User: The target is a bacterial DUF6036 domain-containing protein.

Target sequence: MRTRNPSLPADFVDLLAAFADADVRYLVVGGYAVGFHDRPRTTKDLDLFLDADRENMRRACDALRMFGVPESIVVDLDAATPEEIVWLGVPPLRVDFLQSMKGASFGDAWERRVVAEWEGVSVNIVSLDDLIEAKRAAGRPQDLVDMQNLERARLLRGG

Starting minibinder sequence: MVYMRQGLARGEIVALIFLIINGETRRFLFRFPNTDEGYAEAEALAEAAAEIAARNPDIQLLKPRRR

Predicted structure:
Amino acid sequence: MRTRNPSLPADFVDLLAAFADADVRYLVVGGYAVGFHDRPRTTKDLDLFLDADRENMRRACDALRMFGVPESIVVDLDAATPEEIVWLGVPPLRVDFLQSMKGASFGDAWERRVVAEWEGVSVNIVSLDDLIEAKRAAGRPQDLVDMQNLERARLLRGG
Amino acid sequence: MVYMRQGLARGEIVALIFLIINGETRRFLFRFPNTDEGYAEAEALAEAAAEIAARNPDIQLLKPRRR
Repeated sequence: MRTRNPSLPADFVDLLAAFADADVRYLVVGGYAVGFHDRPRTTKDLDLFLDADRENMRRACDALRMFGVPESIVVDLDAATPEEIVWLGVPPLRVDFLQSMKGASFGDAWERRVVAEWEGVSVNIVSLDDLIEAKRAAGRPQDLVDMQNLERARLLRGG
Repeated sequence: MVYMRQGLARGEIVALIFLIINGETRRFLFRFPNTDEGYAEAEALAEAAAEIAARNPDIQLLKPRRR
């Protein structure tokens, strides 16, 4: 039985619903993905790995305009390179947008994704295996802690 | 609304902060070195903006809206 994340703020639900309505390809990664696959206790920034494909980025930018993001932000976000990370908001309502992830291309990760329902919205979440590899490759102290916890969770599930 | 862009390919972190002051939207632009110290300063700025808005009923951070 998996633990749901009942503390997902309404602003995040509204954003993910906007992306779903616009057919934006994204994967939840980072802390919320760790919480999904392990046993979460802490509300964290929302990390979204976007498909860097130009059509997908156009859809994402259009969705952000409809969501009420100022045009100057949308333009700057659209101009960001895949190696850049951008973020909106302040904790606990911060969203990070990534166009790359260590260990897997977007296309491969997308094919392996887990789809879950959060607050009535269908949400795309990076697979447990891809999340473990991303944490291993990133290699920061917290990433390695997350990796070890995720590896234990995988073993306990009999994967 | 607080927006940050950071990347190794660029020499700086760009920050845009949108505040509503007495009902009018104001935009502020800040730049920081693209270093660990610059990132920490950018995060501190974001937190300060949130604290100012929280303490001052005449100041709000601009927030995205639902469709």

Advisor: Every structure and every change in binding described here is a prediction, not a measurement.

User: What does the binder mutation L16M do?

Advisor: Predicted binding is improved, so L16M joins the parent sequence. On the binder's second strand, leucine only grazes target S72 and I73. Methionine rests against both and reaches target D76, probably because its longer, flexible side chain spans the gap to this helix.

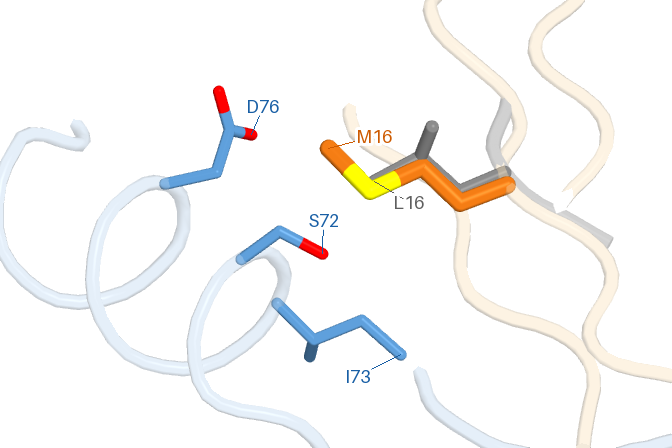
L16M, with the old side chain in gray, the new one in orange and target S72, I73 and D76 in blue. Only one of the repeated predictions is pictured each time, with dashes for its possible hydrogen bonds; the text counts only contacts that most of the models share.

User: What about V2T, on the first strand?

Advisor: It reduces predicted binding and is dropped. Both residues make a backbone hydrogen bond with target G89 and lie against target V90, so the contacts do not explain the loss. Threonine's hydroxyl may suit this nonpolar neighbor less well than valine's methyl.

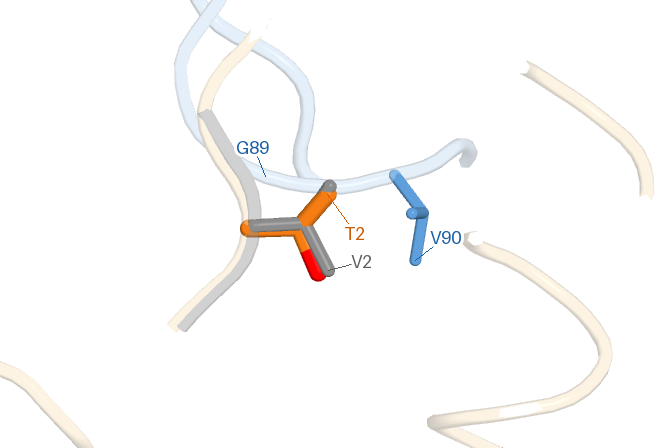
V2T beside target G89 and V90.

User: How does the loop mutation R66K fare?

Advisor: Predicted binding is unchanged, and the parent sequence keeps R66. Arginine forms a salt bridge with target D11, whereas lysine only brushes target D14. That bridge, near the binder's end, seems to contribute little.

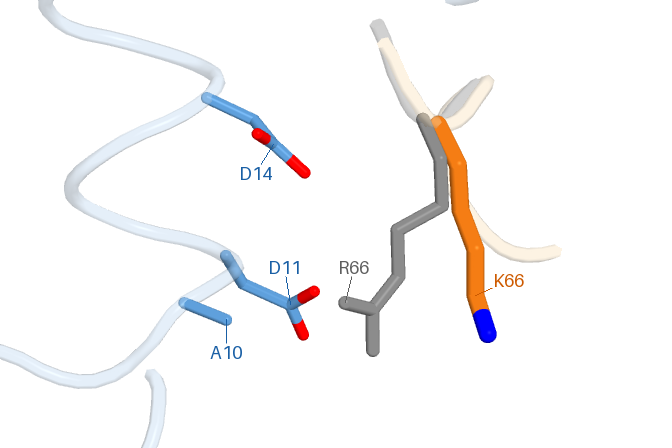
R66K near target A10, D11 and D14.

User: And F18L, on the second strand?

Advisor: Predicted binding is reduced, so F18 stays. Its ring covers target P70 and I73, while the leucine variant cannot be placed reliably on the target. A broad aromatic face may cover this hydrophobic patch better than a smaller, branched side chain.

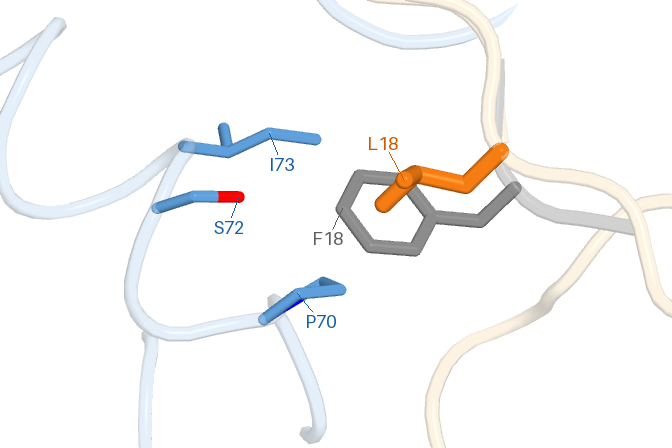
F18L with target P70, S72 and I73.

User: What happens when Y3R, G7Q and R67P come together?

Advisor: Predicted binding is greatly reduced, and none is kept. In the parent sequence, Y3 nestles among target I73, D76, L77, V86 and L88, G7 skims target E83 and E84, and R67 touches target D14 and pairs with D21. The variant has no dependable bound structure. Placing a charge in Y3's largely hydrophobic site is a plausible cause, but this step cannot separate the mutations.

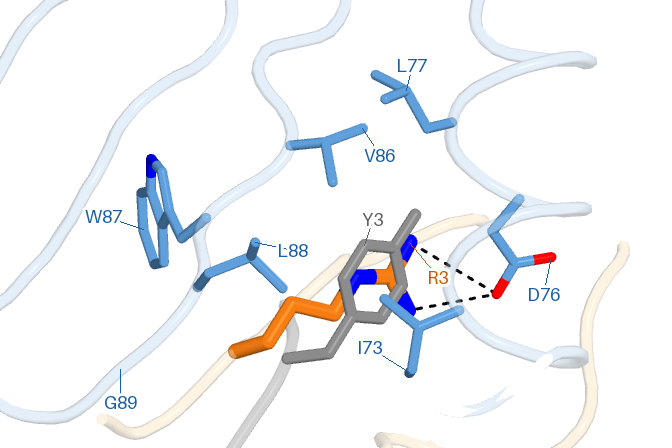
Y3R among target I73, D76, L77, V86 and L88.

User: What does A50S do in the binder's helix?

Advisor: It leaves predicted binding unchanged and is not adopted. Either residue makes only glancing contact with target V90, which may be why the added hydroxyl matters little. Elsewhere, binder V2 gains contact with target G89, and binder R66 loses its salt bridge to target D11.

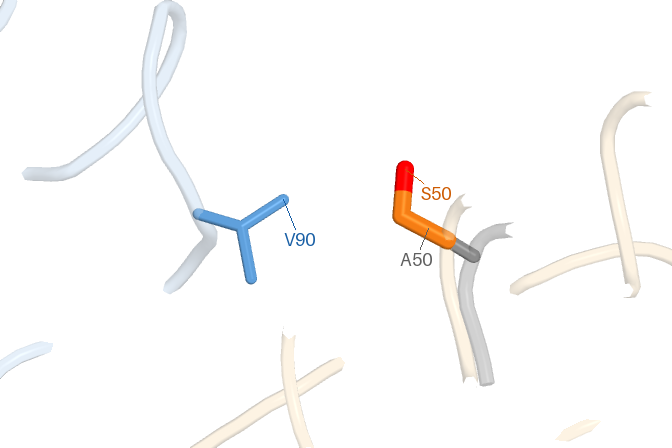
A50S near target V90.

User: How about M4Y, on the first strand?

Advisor: This step greatly reduces predicted binding, so M4 remains. Methionine lies against target W87 while their backbones hydrogen-bond, pairing a binder strand with a target strand. With tyrosine, no trustworthy complex emerges. Its rigid ring may not fit where methionine can bend around the tryptophan.

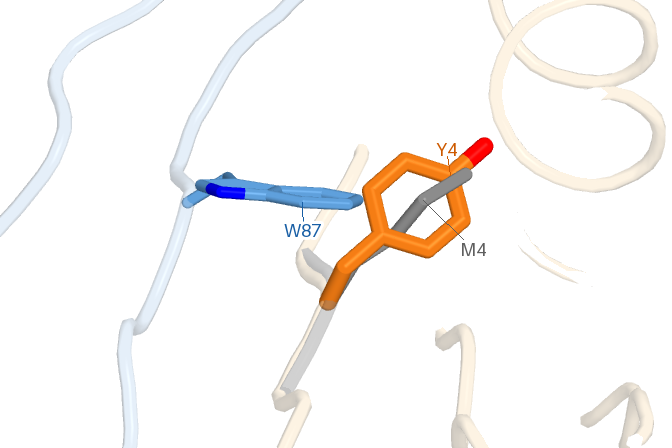
M4Y beside target W87.

User: What follows from L62K?

Advisor: Predicted binding is sharply reduced, and the mutation is discarded. L62, in a binder loop, leans on target P70, and the lysine variant's placement is uncertain. The nonpolar proline ring offers nothing to a charged amine, which probably makes leucine the better partner.

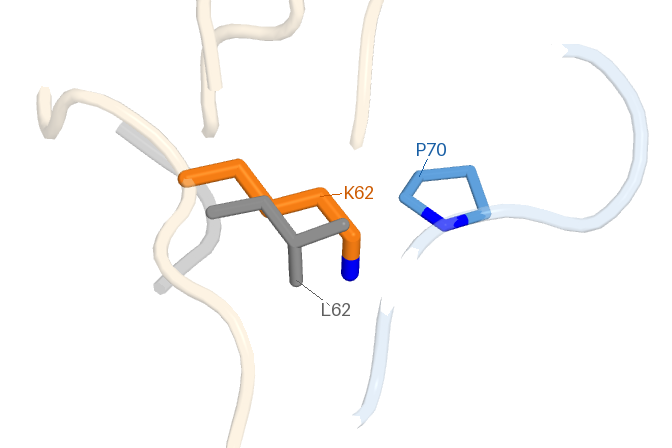
L62K beside target P70.

User: What does Y3S do on its own?

Advisor: Predicted binding is reduced, and Y3 is retained. Serine still touches target I73 and L88, but gives up tyrosine's packing with target D76, L77 and V86 and its hydrogen bonds to D76 and the L77 backbone. Binder M16 also loses contact with target I73. The small side chain appears to leave the site underfilled.

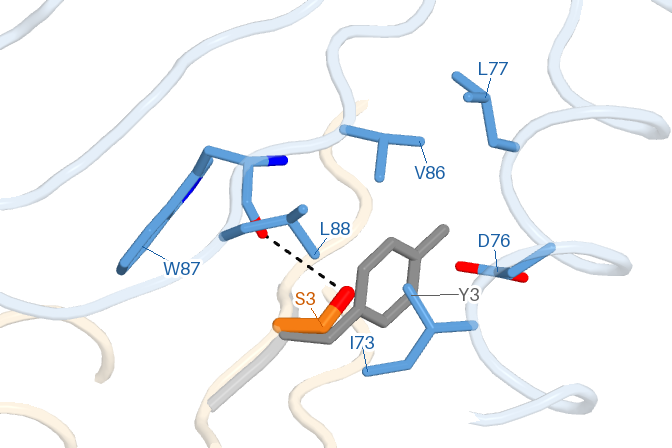
Y3S among target I73, D76, L77, V86 and L88.

User: And P64A, in the binder's tail?

Advisor: That reduces predicted binding, so the proline stays. Both residues sit against target F67, leaving no clear explanation in the contacts. Proline's rigidity might help hold the tail in its bound shape.

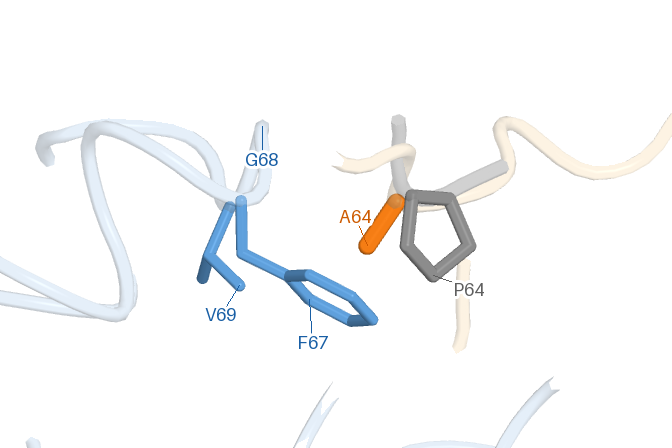
P64A near target F67, G68 and V69.

User: What comes of combining M4F, R5Y and R66N?

Advisor: Predicted binding is greatly reduced, and the parent sequence stands. Before the change, binder M4 contacts target W87, binder R5 forms salt bridges with target D76 and E84, and binder R66 pairs with target D11. Afterward, no reliable arrangement is predicted. Crowding by the new rings and the loss of positive charges could both contribute.

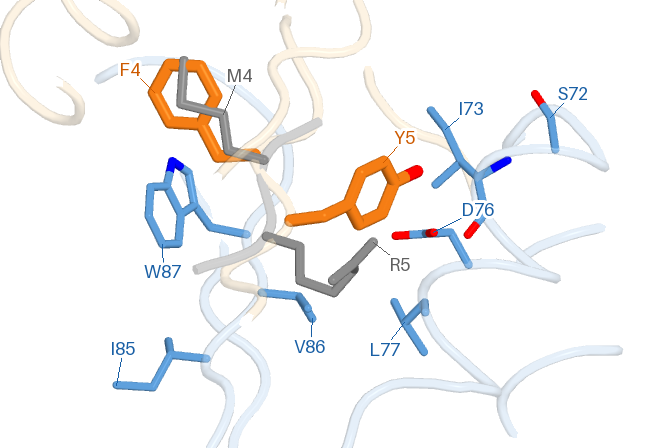
R5Y and M4F laid onto the earlier design's pose, with target I73, D76, V86 and W87.

User: How does M4R fare by itself?

Advisor: It strongly reduces predicted binding and is rejected. Methionine's packing against target W87 gives way to a complex too uncertain to interpret. Arginine can stack on tryptophan, but this result and M4Y suggest that the site prefers a slim, nonpolar side chain.

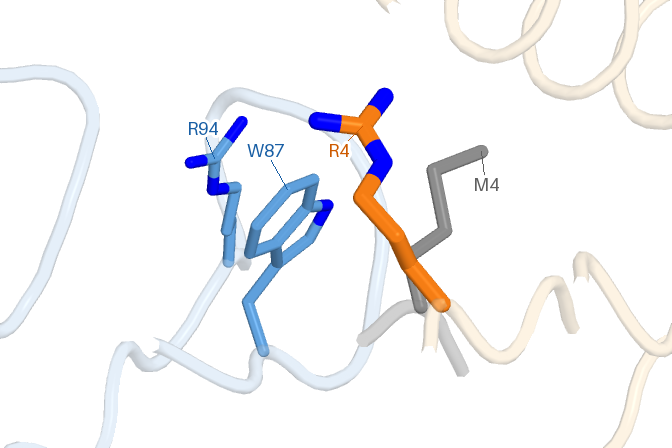
M4R laid onto the earlier design's pose, near target W87 and R94.

User: What about M1I, M4R and M16T together?

Advisor: Predicted binding is again greatly reduced, so all three methionines remain. M1 contacts target V69, P70 and I73, M4 meets target W87, and M16 lies along target S72, I73 and D76. The variant finds no convincing placement. Since M4R alone causes a large loss, this step says little about the other two mutations.

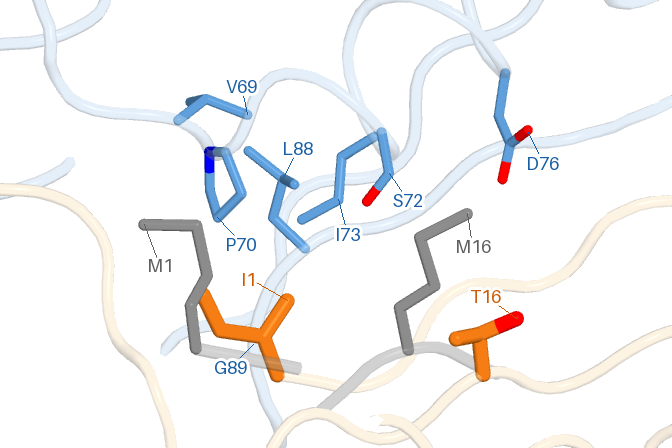
M1I and M16T with target V69, P70, S72, I73 and D76.

User: What is the effect of Y3F?

Advisor: Predicted binding is greatly reduced, and tyrosine stays. Phenylalanine lacks the hydroxyl that can hydrogen-bond to target D76 and the L77 backbone, and its complex is not modelled reliably. Losing those bonds is unlikely to be the whole story, because Y3S loses them at a smaller cost. Perhaps the bare ring shields these polar groups from water without offering them a partner.

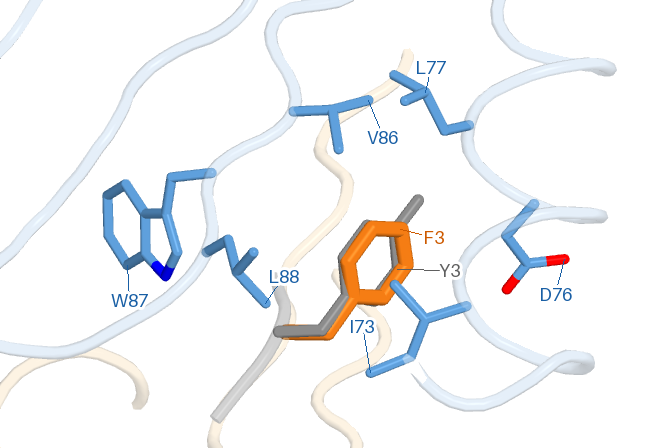
Y3F among target I73, D76, L77, V86 and L88.

User: And R65H in the binder's tail?

Advisor: Predicted binding is unchanged, so the mutation is not carried forward. Histidine loses arginine's hydrogen bond to the backbone of target M66 but adds packing against target F67. The backbone bond to F67 and the contact with target G68 persist, suggesting that this position relies mostly on its main chain.

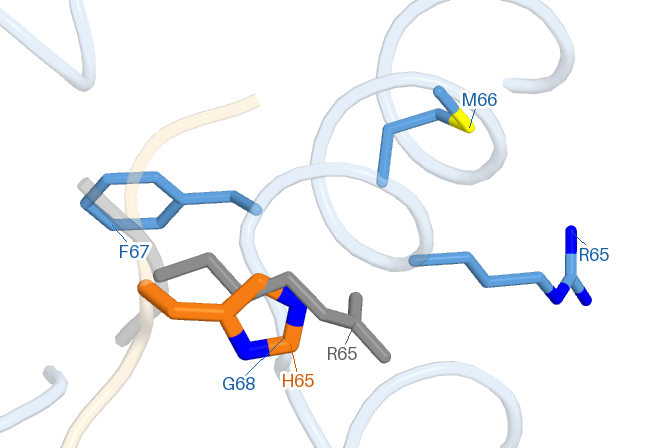
Binder R65H beside the target's R65, M66, F67 and G68.

User: What do Y3P, R10K and Y39H do as a set?

Advisor: They greatly reduce predicted binding, and all are dropped. In the parent sequence, Y3 fills its site between target helix and strand, R10 forms a salt bridge with target E84, and Y39 touches target W87 and hydrogen-bonds to target R94. The variant's contacts cannot be read with confidence. Proline could both empty the site and distort the first strand, though its effect is not isolated.

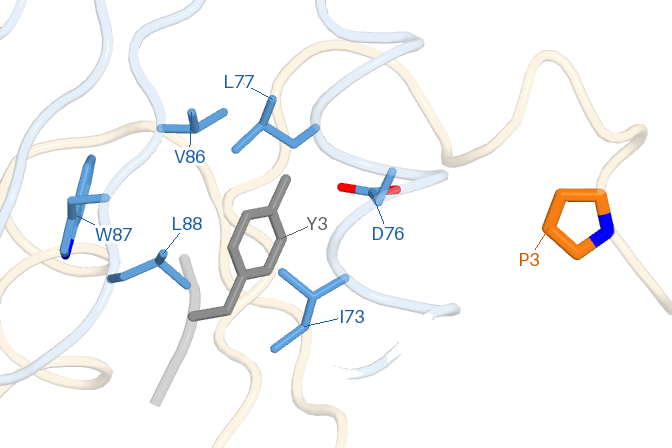
Y3P laid onto the earlier design's pose, among target I73, D76, L77, V86 and L88.

User: How about R27E, on the third strand?

Advisor: Predicted binding is improved, and R27E enters the parent sequence. Either residue hydrogen-bonds to target S72. Meanwhile, binder L8 gains contact with target I85, and binder M16 loses contact with target S72. These shifts do not clearly explain the gain, although glutamate may be a better partner for the serine hydroxyl.

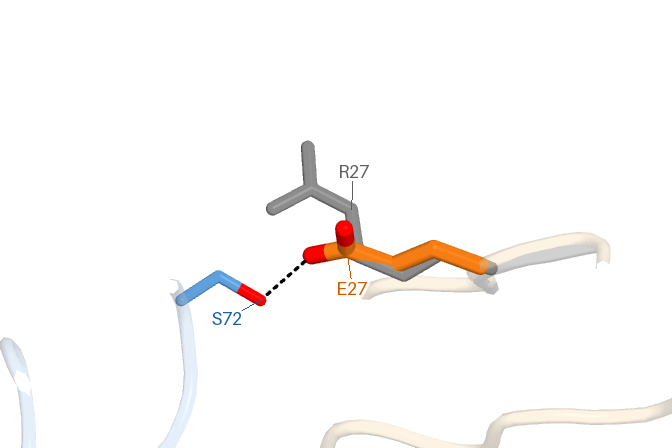
R27E beside target S72.

User: What does A46I do in the helix?

Advisor: It improves predicted binding and is kept. Alanine scarcely reaches target V90, whereas isoleucine settles against target W87. Binder M16 regains target S72 and binder L61 meets target P91, while binder Y39 loses its hydrogen bond to target R94. The larger hydrophobic side chain probably fills spare room beside the tryptophan.

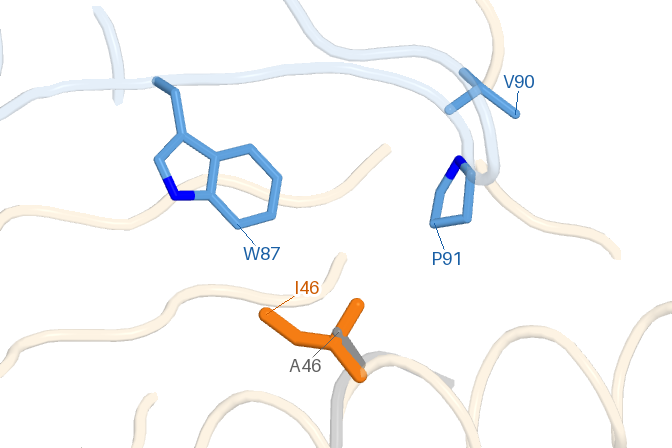
A46I with target W87, V90 and P91.

User: What happens with G7D, L8H and A48E together?

Advisor: Predicted binding is improved, and all three join the parent sequence. In a binder loop, L8 touches target E83 and I85 and shares a backbone hydrogen bond with E83. H8 instead touches target E83 and E84, with its backbone bonding to E84. Where G7 only skims those glutamates, D7 puts a like charge near E84, normally a liability. In the binder's helix, neither A48 nor E48 makes steady target contact.

Elsewhere, binder R5 trades packing against target E84 for A79 and gains a hydrogen bond to the target D76 backbone. Binder Q6 picks up target E84, and binder M1 loses target P70. This rearrangement may outweigh the repulsion, but no single mutation can be credited.

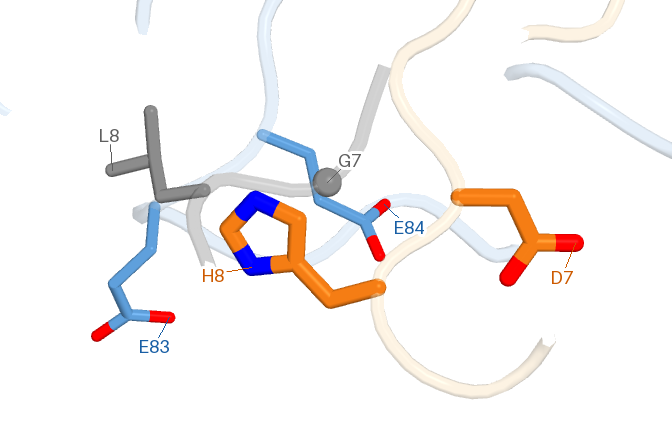
L8H and G7D near target E83 and E84, with the old binder laid onto the new pose.

User: Which design is best overall?

Advisor: It carries G7D, L8H, L16M, R27E, A46I and A48E, and its predicted binding is greatly improved over the start, with a confidently modelled interface.

Final sequence: MVYMRQDHARGEIVAMIFLIINGETREFLFRFPNTDEGYAEAEALIEEAAEIAARNPDIQLLKPRRR

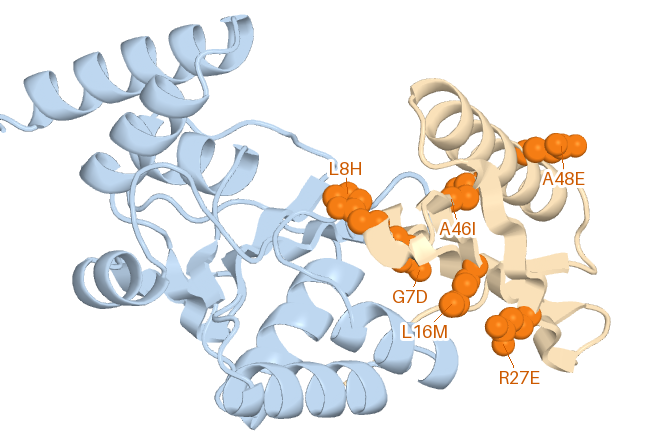
The whole final complex, with the target in pale blue, the binder in pale orange and side chains that differ from the start as orange spheres.

User: What does this target want from a binder?

Advisor: The predictions favor a first strand that pairs through its backbone with target I85, W87 and G89. On that strand, they favor valine at position 2, tyrosine at 3 for both its ring and its hydroxyl, and flexible methionine at 4. Binder R5 bridges target D76 and E84, though it is never mutated alone.

Around this strand, they favor hydrophobic cover: binder M16, F18 and L62 over the target's P70 and I73 patch, and binder I46 against target W87. Glutamate is preferred to arginine at binder position 27, and proline to alanine at 64, while 65 and 66 tolerate the single substitutions tried.

The predictions argue most strongly against removing just the hydroxyl of binder Y3, putting tyrosine or arginine at position 4, or placing lysine at 62. They also disfavor shrinking binder Y3 or F18, or giving position 2 a polar threonine.